Mutations in a nanobody designed against a Brevibacillus spore germination protein

A strand glutamate, lying where CDR1 and CDR2 of the starting nanobody met the target, was the most distinctive residue of the site. The target was a bacterial spore germination immunoglobulin-like domain-containing protein from Brevibacillus, possibly a single domain of it. All structures and effects on binding were computed with a predictive model, and none was measured.

Target sequence: MKEDSQQAFRDVKVAESTVTYTVTGKASVFEGTYQYAVKQNGKVVAEGFGTASKGGPEWGTFTQKITIPSSKLTKNQPLTVELFEIDQESGEMKNKMVLPLK

Starting nanobody sequence: QVQLVESGGGLVQAGGSLRLSCAASGYTLSDFRVGWFRQAPGKEREGVAAMFALDGSTLYADSVKGRFTISRDKGKNTVYLQMDSLKPEDTATYYCAAMDIDGDDKRYKHWGQGTQVTVSS

In silico complex, binder last:
């Protein structure tokens, strides 16, 4: 800003505080519960879970809003989302899908 | 190496409460998702509750929602499972487990030895 401090204002800045992505699709998962992790440079910057409209073996729809504080992100670095289940008996990941975020 | 030790199990009447503890060493809470699992005799092990590392959000099995609460104390490096309104079907060995969140292999690698919870009718 060429004249951001002239009459009444000084040192004014505008910054994006969060970034939000919406991930949609269909899932066939145990009790409808899927998990997600958003990664940048091998580090998880957001994680959580959601519930599809139906549980496996049926296919349910899901809509997952993911909001990430901009302070956790590095500019000009790709983001990915991983969708998966955790097998409740073994505690191990299954059915992993990896997608770029734009 | 990550080490996990459960405590707080015991015998309790139906409708009663217990609080389990999972004390951890060899990790920081922000690096690990912590979960509680249980296994009743003759049954498959099942997940009960999990606490996500980054924001502390929680996930519960439908069978325990509204009755169980997972929490943590980062200062003591300890995760708790508060179990209220206990039912005989909650009788099981309870395990805590930890998952490295940054790896490509999402699995609970570190497991405690378990603590017994018995709910009498």
């Amino acid at each position: 800003m060429k004249e951001d401090s002239q009459q009444a204002f000084r040192d004014v800045k505008v910054a994006e505080s969060t970034v939000t992505y919406t991930v949609t699709g269909k899932a066939s998962v145990f009790e409808g519960t899927y998990q997600y992790a958003v990664k940048q440079n091998g580090k998880v910057v957001a994680e959580g879970f959601g519930t599809a409209s139906k549980g496996g073996p049926e296919w349910g729809t899901f809509t997952q809003k993911i909001t990430i504080p901009s302070s956790k992100l590095t500019k000009n670095q790709p983001l990915t989302v991983e969708l998966f289940e955790i097998d409740q008996e073994s505690g191990e990941m299954k059915n992993k899908m990896v997608l770029p975020l734009k | 190496q990550v080490q996990l030790v459960e405590s707080g199990g015991g015998l309790v009447q139906a409708g009663g409460s217990l609080r389990l503890s999972c004390a951890a060493s060899g990790y920081t809470l922000s690096d690990f998702r912590v979960g509680w699992f249980r296994q009743a005799p003759g049954k498959e092990r099942e997940g009960v509750a999990a606490m996500f590392a980054l924001d502390g959000s929680t996930l519960y099995a439908d069978s325990v929602k509204g009755r169980f609460t997972i929490s943590r104390d980062k200062g003591k490096n300890t995760v708790y499972l508060q179990m209220d309104s206990l039912k005989p079907e909650d009788t099981a060995t309870y395990y805590c487990a930890a998952m490295d969140i940054d790896g490509d292999d999402k699995r609970y690698k570190h497991w405690g030895q378990g603590t017994q919870v018995t709910v009498s009718s």

Numbering is sequential along each chain rather than by an antibody scheme. Each round was compared with the working design, the best up to that point, and mutations were discarded unless described as kept.

Round 1. L54R replaced a CDR2 leucine that lay along the target strand from Val44 to Glu47, with a backbone hydrogen bond to Glu47. The mutation was predicted to be harmful, and the complex could not be modelled reliably. A long, charged side chain was probably a poor match for this largely nonpolar stretch.

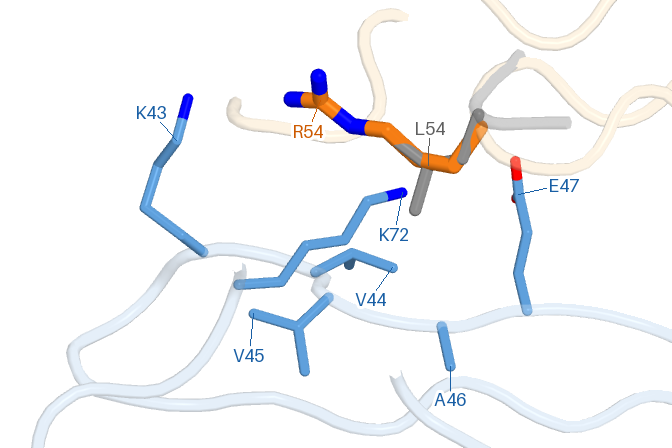
L54R overlaid on the earlier pose near target Val44 to Glu47, with the old side chain gray, the new one orange and target residues blue. These views use one predicted model apiece and draw its polar contacts as dashes; a bond that most other predictions lack is treated as absent in the text.

Round 2. F52I changed the CDR2 residue whose ring rested on the target's Glu47, Gly48 and Phe49. The variant scored below the working design and had no dependable pose. Isoleucine may have fitted poorly where the flat ring had been.

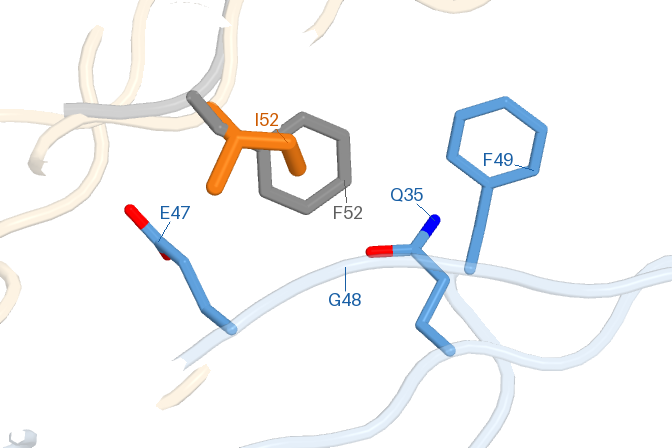
F52I overlaid on the earlier pose beside target Glu47, Gly48 and Phe49.

Round 3. In CDR1, R33N removed an arginine that hydrogen-bonded to the target's Gln35 and formed a salt bridge with its Glu47. Binding was predicted to be worse, and the placement of the nanobody became uncertain. Asparagine may have been too short to reach either partner.

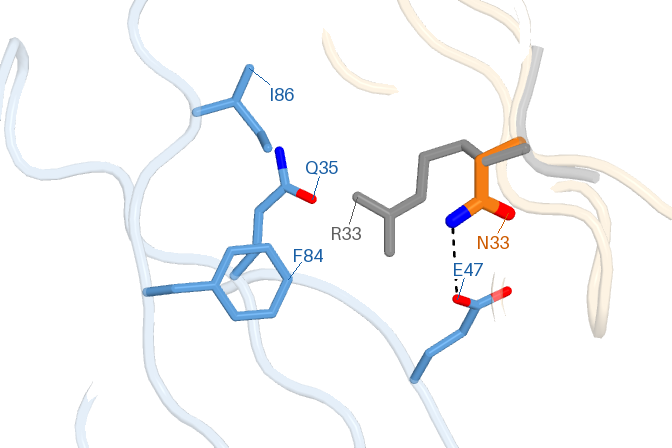
R33N with target Gln35 and Glu47.

Round 4. K106N altered a CDR3 lysine that paired with the target's Glu82, lay against Phe84 and Met93, and shared a backbone hydrogen bond with Met93, while sitting near the like-charged Lys39. It was predicted to be harmful. No reliable complex emerged, but asparagine lacks both the charge and the long aliphatic stem that these contacts probably used.

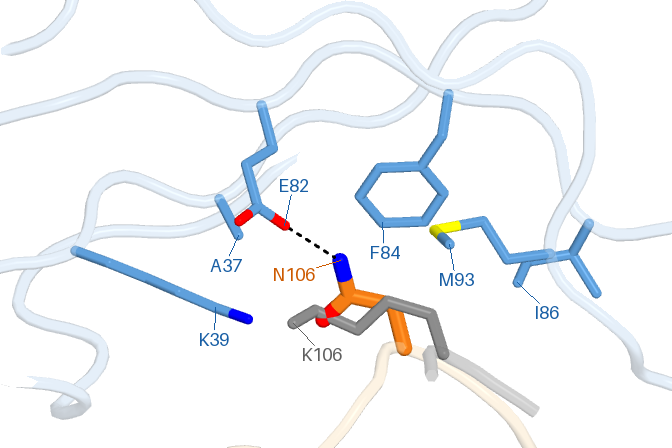
K106N among target Lys39, Glu82, Phe84 and Met93.

Round 5. F52T put a small polar residue in place of the ring covering the target's Glu47 to Phe49. This variant scored above the working design and was kept. Thr52 still touched Glu47 and Phe49, and the nanobody's Arg33 and Ala50 now reached Phe49 too. A smaller residue may have let these neighbours approach, and the contrast with isoleucine suggested that compactness or the hydroxyl mattered.

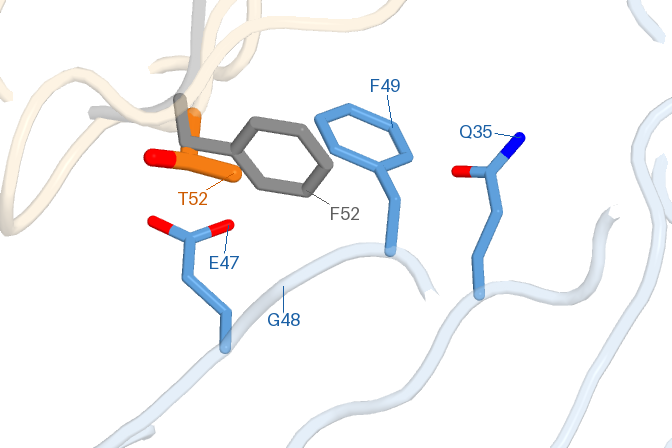
F52T beside target Glu47, Gly48 and Phe49.

Round 6. I101Y+Y108R changed CDR3 in two places. Ile101 had touched the target's Val44 and Glu47, while Tyr108 had rested on Ile86 and Gly91, with a backbone hydrogen bond to the latter. The pair was predicted to bind far worse and gave no trustworthy pose. Added bulk at 101 or loss of the ring at 108 could have been responsible.

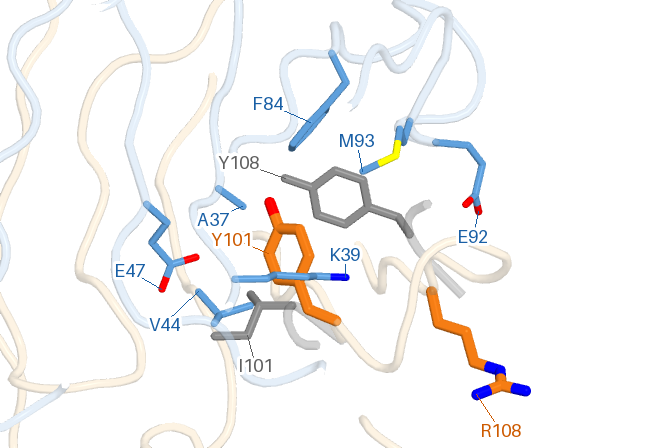
I101Y+Y108R with target Val44, Glu47, Phe84, Glu92 and Met93.

Round 7. D105S+R107Y replaced two CDR3 residues near the target's Glu92, which faced a like charge in Asp105 and formed a salt bridge with Arg107. The variant scored below the working design. Tyr107 lay against Glu92 without the ion pair, and Ser105 only grazed the target's Met93. New contacts between framework Asp62 and the target's Glu31 evidently did not compensate, and the cost could not be assigned to either mutation.

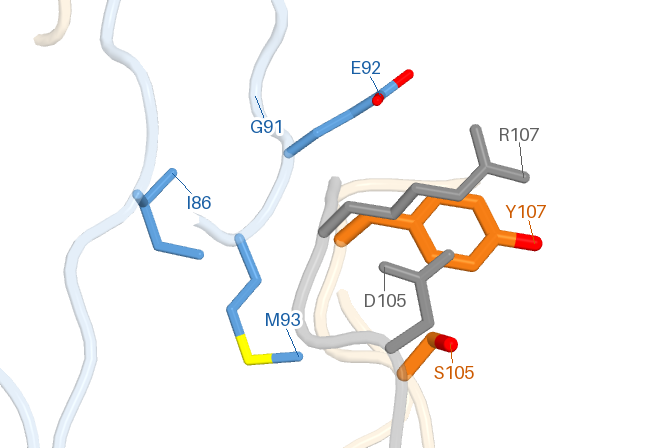
D105S+R107Y near target Glu92 and Met93.

Round 8. R33Q exchanged the CDR1 arginine, then in contact with the target's Gln35, Glu47 and Phe49, for a neutral amide. It was predicted to be helpful and joined F52T in the working design. Gln33 retained the hydrogen bond to Gln35 and the contact with Phe49, although the salt bridge disappeared and the nanobody's Met99 left the target's Ile86. Being longer than asparagine, glutamine probably supplied enough reach, but the contacts did not explain its advantage over arginine.

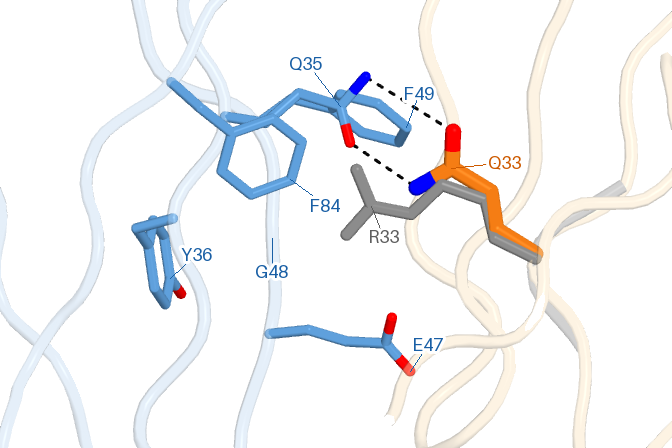
R33Q with target Gln35, Glu47 and Phe49.

Round 9. R107E reversed the charge of the CDR3 residue paired with the target's Glu92. The change was predicted to be harmless but no improvement, so arginine stayed. Glu107 still lay against Glu92, and the nanobody's Asp105 was no longer close to that residue. The salt bridge apparently contributed little on balance.

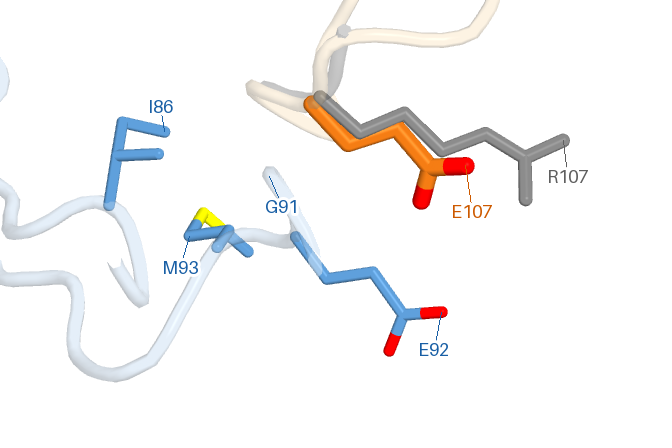
R107E beside target Gly91, Glu92 and Met93.

Round 10. D104K reversed another CDR3 charge. Asp104 had formed a salt bridge with the target's Lys39 and a backbone hydrogen bond to Lys96, close to the like-charged Glu82. The variant scored far below the working design and could not be placed with confidence. Repulsion from the two target lysines probably outweighed any attraction to Glu82.

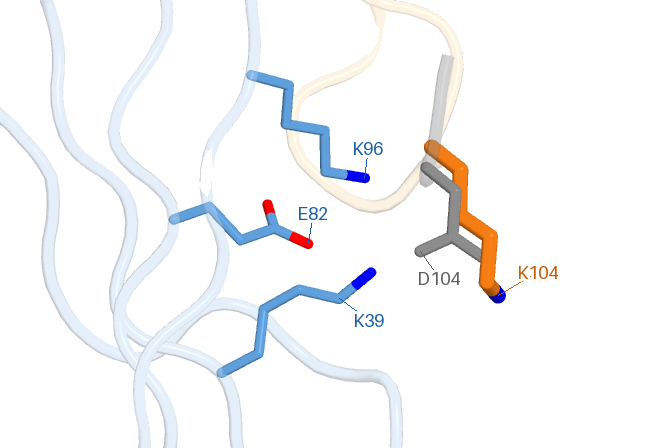
D104K overlaid on the earlier pose near target Lys39, Glu82 and Lys96.

Round 11. K106N was tried again, now alongside Thr52 and Gln33, removing the lysine that contacted the target's Glu82, Phe84 and Met93. It was predicted to bind worse. Asn106 hydrogen-bonded to Glu82 and still touched Phe84 and Met93, but lost the salt bridge and the backbone bond to Met93. The nanobody's Asp104 also lost its salt bridge with the target's Lys39, suggesting that Lys106 helped organise a wider network of charges.

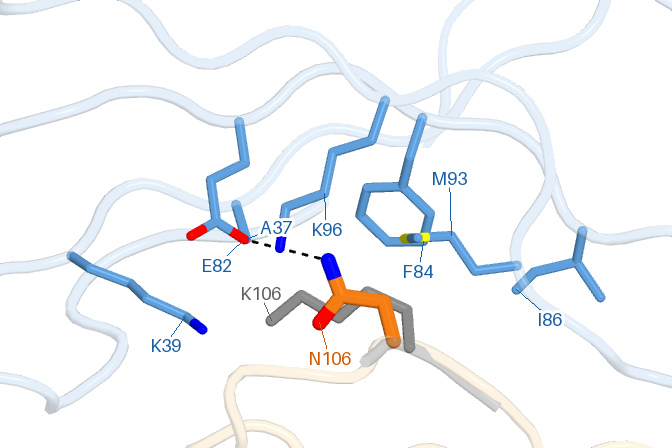
K106N with target Lys39, Glu82, Phe84, Met93 and Lys96.

Round 12. S57H+Y108H introduced histidines at a CDR2 serine that only brushed the target's Phe49 and at the CDR3 tyrosine covering Ile86 and Gly91. Together they were predicted to be very harmful, leaving no reliable pose. Tyr108 had the more substantial contacts to lose, although the pair did not isolate its role.

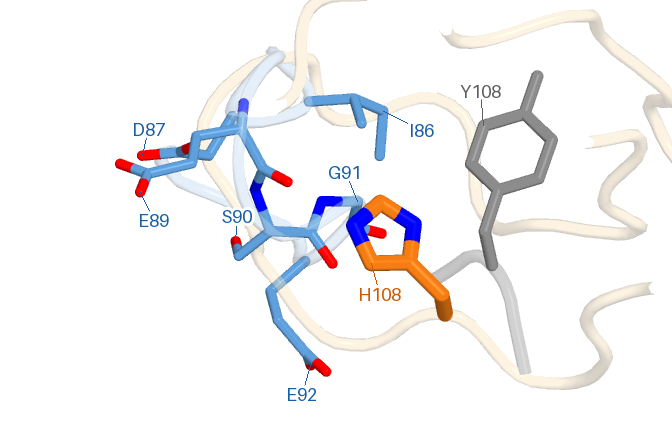
Y108H overlaid on the earlier pose near target Ile86 and Gly91.

Round 13. Q33H placed a ring where the CDR1 glutamine had bonded to the target's Gln35 and touched Phe49. Predicted binding was far worse. His33 kept the Phe49 contact but not the hydrogen bond, and the nanobody's Ile101 lost contact with the target's Glu47. Like asparagine, histidine may have lacked the reach and flexibility that let arginine and glutamine engage Gln35.

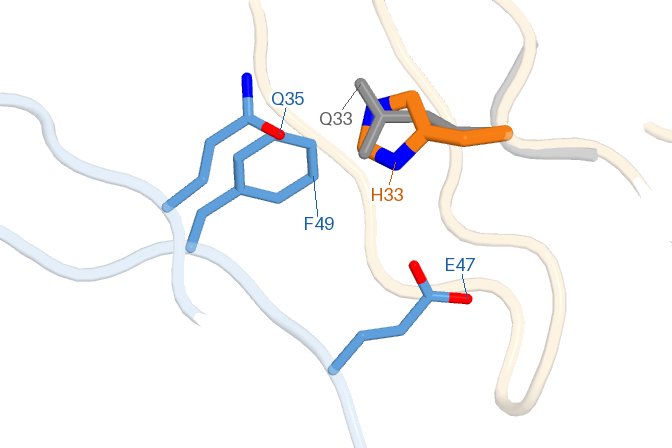
Q33H with target Gln35, Glu47 and Phe49.

Round 14. D102S shortened a CDR3 aspartate that formed a salt bridge with the target's Lys43 and hydrogen-bonded to the backbone of Val44, while its own backbone bonded to Lys39. The variant scored level with the working design and was not adopted. Ser102 retained only the bond to Lys39, so the carboxylate's contacts appeared dispensable.

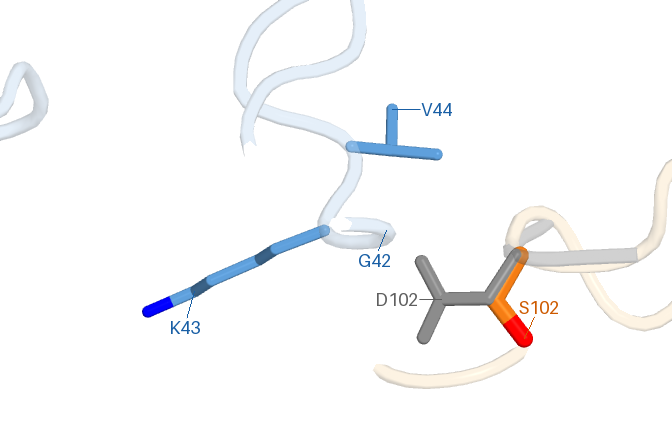
D102S beside target Gly42, Lys43 and Val44.

Round 15. D105G removed a CDR3 side chain whose only notable interaction was its closeness to the like-charged target Glu92. It was predicted to be harmful. Gly105 made no persistent target contact, and the nanobody's Asp102 lost its backbone bond to the target's Lys39. Direct contacts explained little, but aspartate may have supported the shape of the loop, which would also fit the result for the Ser105 double mutant.

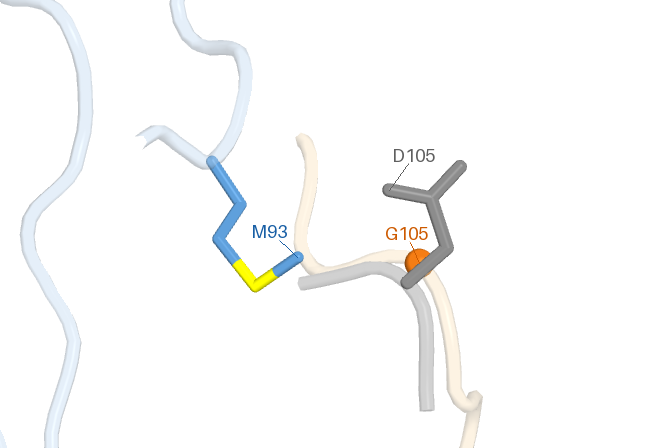
D105G near target Met93.

Round 16. Y108Q changed only the CDR3 tyrosine that lay on the target's Ile86 and Gly91. The variant scored far below the working design, with no credible pose. Glutamine could in principle make the same backbone bond to Gly91, so the broad aromatic ring was probably what mattered. This also offered an explanation for the double mutants containing Arg108 or His108.

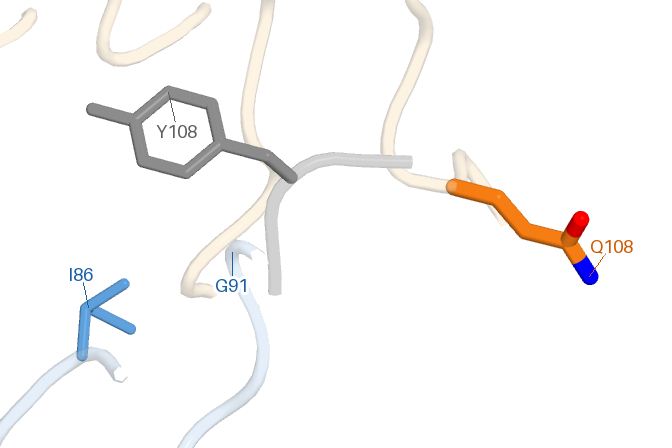
Y108Q overlaid on the earlier pose beside target Ile86 and Gly91.

Round 17. I101H+G103D altered the CDR3 isoleucine touching the target's Val44 and Glu47, together with a glycine in marginal contact with Lys39. The pair was predicted to bind better, and both mutations were kept. His101 preserved the packing and added a hydrogen bond to Glu47, while Asp103 remained at the fringe of Lys39 and the nanobody's Gln33 left the target's Phe49. The new bond was a plausible source of the gain, but neither mutation was tested alone.

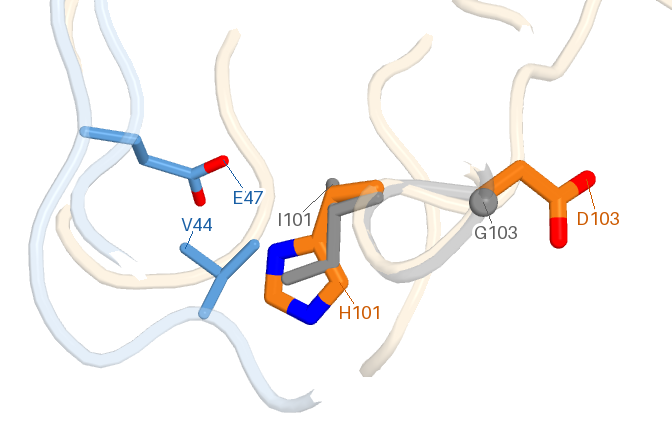
I101H+G103D with target Val44 and Glu47.

Round 18. L54H+L59N made two CDR2 leucines polar. Leu54 had covered the target's Val44 to Glu47, and Leu59 had rested on Thr33 and Phe49. The combination was predicted to be very harmful, and no convincing complex was obtained. Loss of nonpolar packing was the likely cause, in keeping with L54R, though the share of each position was unknown.

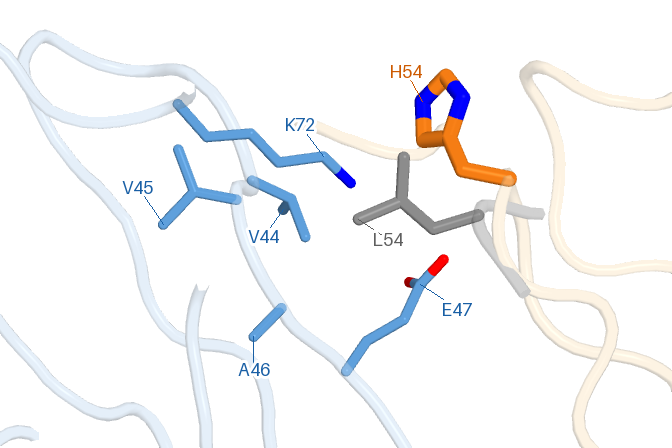
L54H overlaid on the earlier pose along target Val44 to Glu47.

Round 19. K106N was applied to the design carrying His101 and Asp103, where the lysine still engaged the target's Glu82, Phe84 and Met93. Once more the variant scored below the working design. Asn106 hydrogen-bonded to both Lys39 and Glu82 of the target, but lacked the salt bridge and the backbone bond to Met93. The nanobody's framework also lost contacts with the target's Gln88, suggesting a shift that the new hydrogen bonds could not offset.

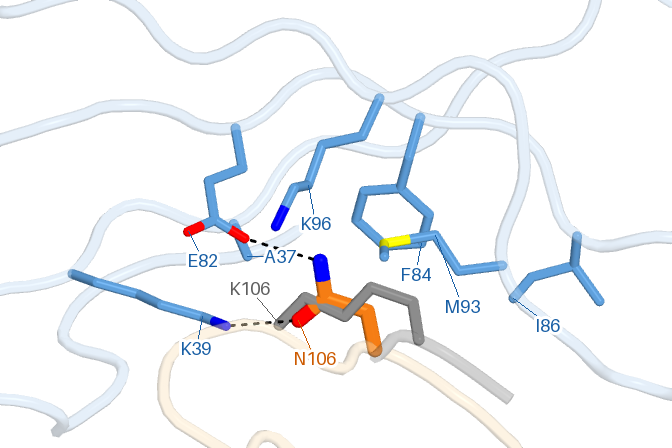
K106N among target Lys39, Glu82, Phe84 and Met93.

The best design overall came from round 17 and carried R33Q+F52T+I101H+G103D. It scored far above the starting nanobody, and its interface was predicted with moderate confidence.

Final nanobody sequence: QVQLVESGGGLVQAGGSLRLSCAASGYTLSDFQVGWFRQAPGKEREGVAAMTALDGSTLYADSVKGRFTISRDKGKNTVYLQMDSLKPEDTATYYCAAMDHDDDDKRYKHWGQGTQVTVSS

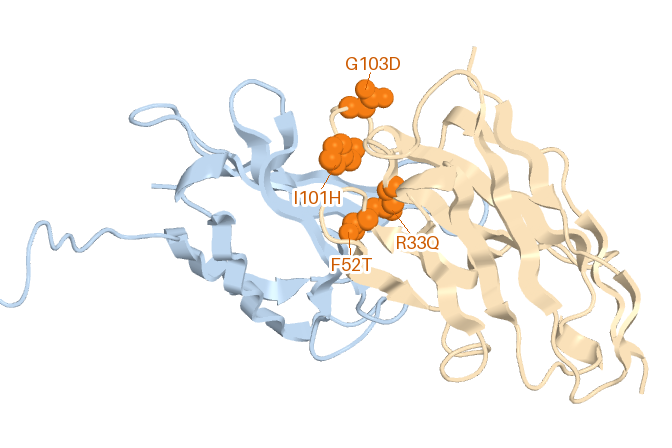
The final complex, with the target pale blue, the nanobody pale orange and side chains that differ from the start shown as orange spheres.

Along the target strand from Val44 to Phe49, the predictions favored nonpolar leucine at binder position 54 and small, polar threonine at 52. At 33 they favored a flexible side chain able to hydrogen-bond to the target's Gln35, with glutamine best. His101 beside the target's Glu47 and Asp103 were supported only as a pair, and the evidence for Leu59 also came from a double mutant.

Elsewhere, the predictions favored a tyrosine ring at binder position 108 over the target's Ile86 and Gly91, an acid at 104 facing Lys39, and a lysine at 106 reaching Glu82 across Phe84 and Met93. Binder Asp105 was worth retaining despite its sparse contacts, whereas the salt bridges from 102 and 107 could each be given up without predicted cost. Framework contacts with the target's Gln88 to Gly91 loop were not tested. The substitutions to avoid were asparagine or histidine at 33, isoleucine at 52, arginine at 54, lysine at 104, glycine at 105, asparagine at 106 and any of the tested replacements for Tyr108.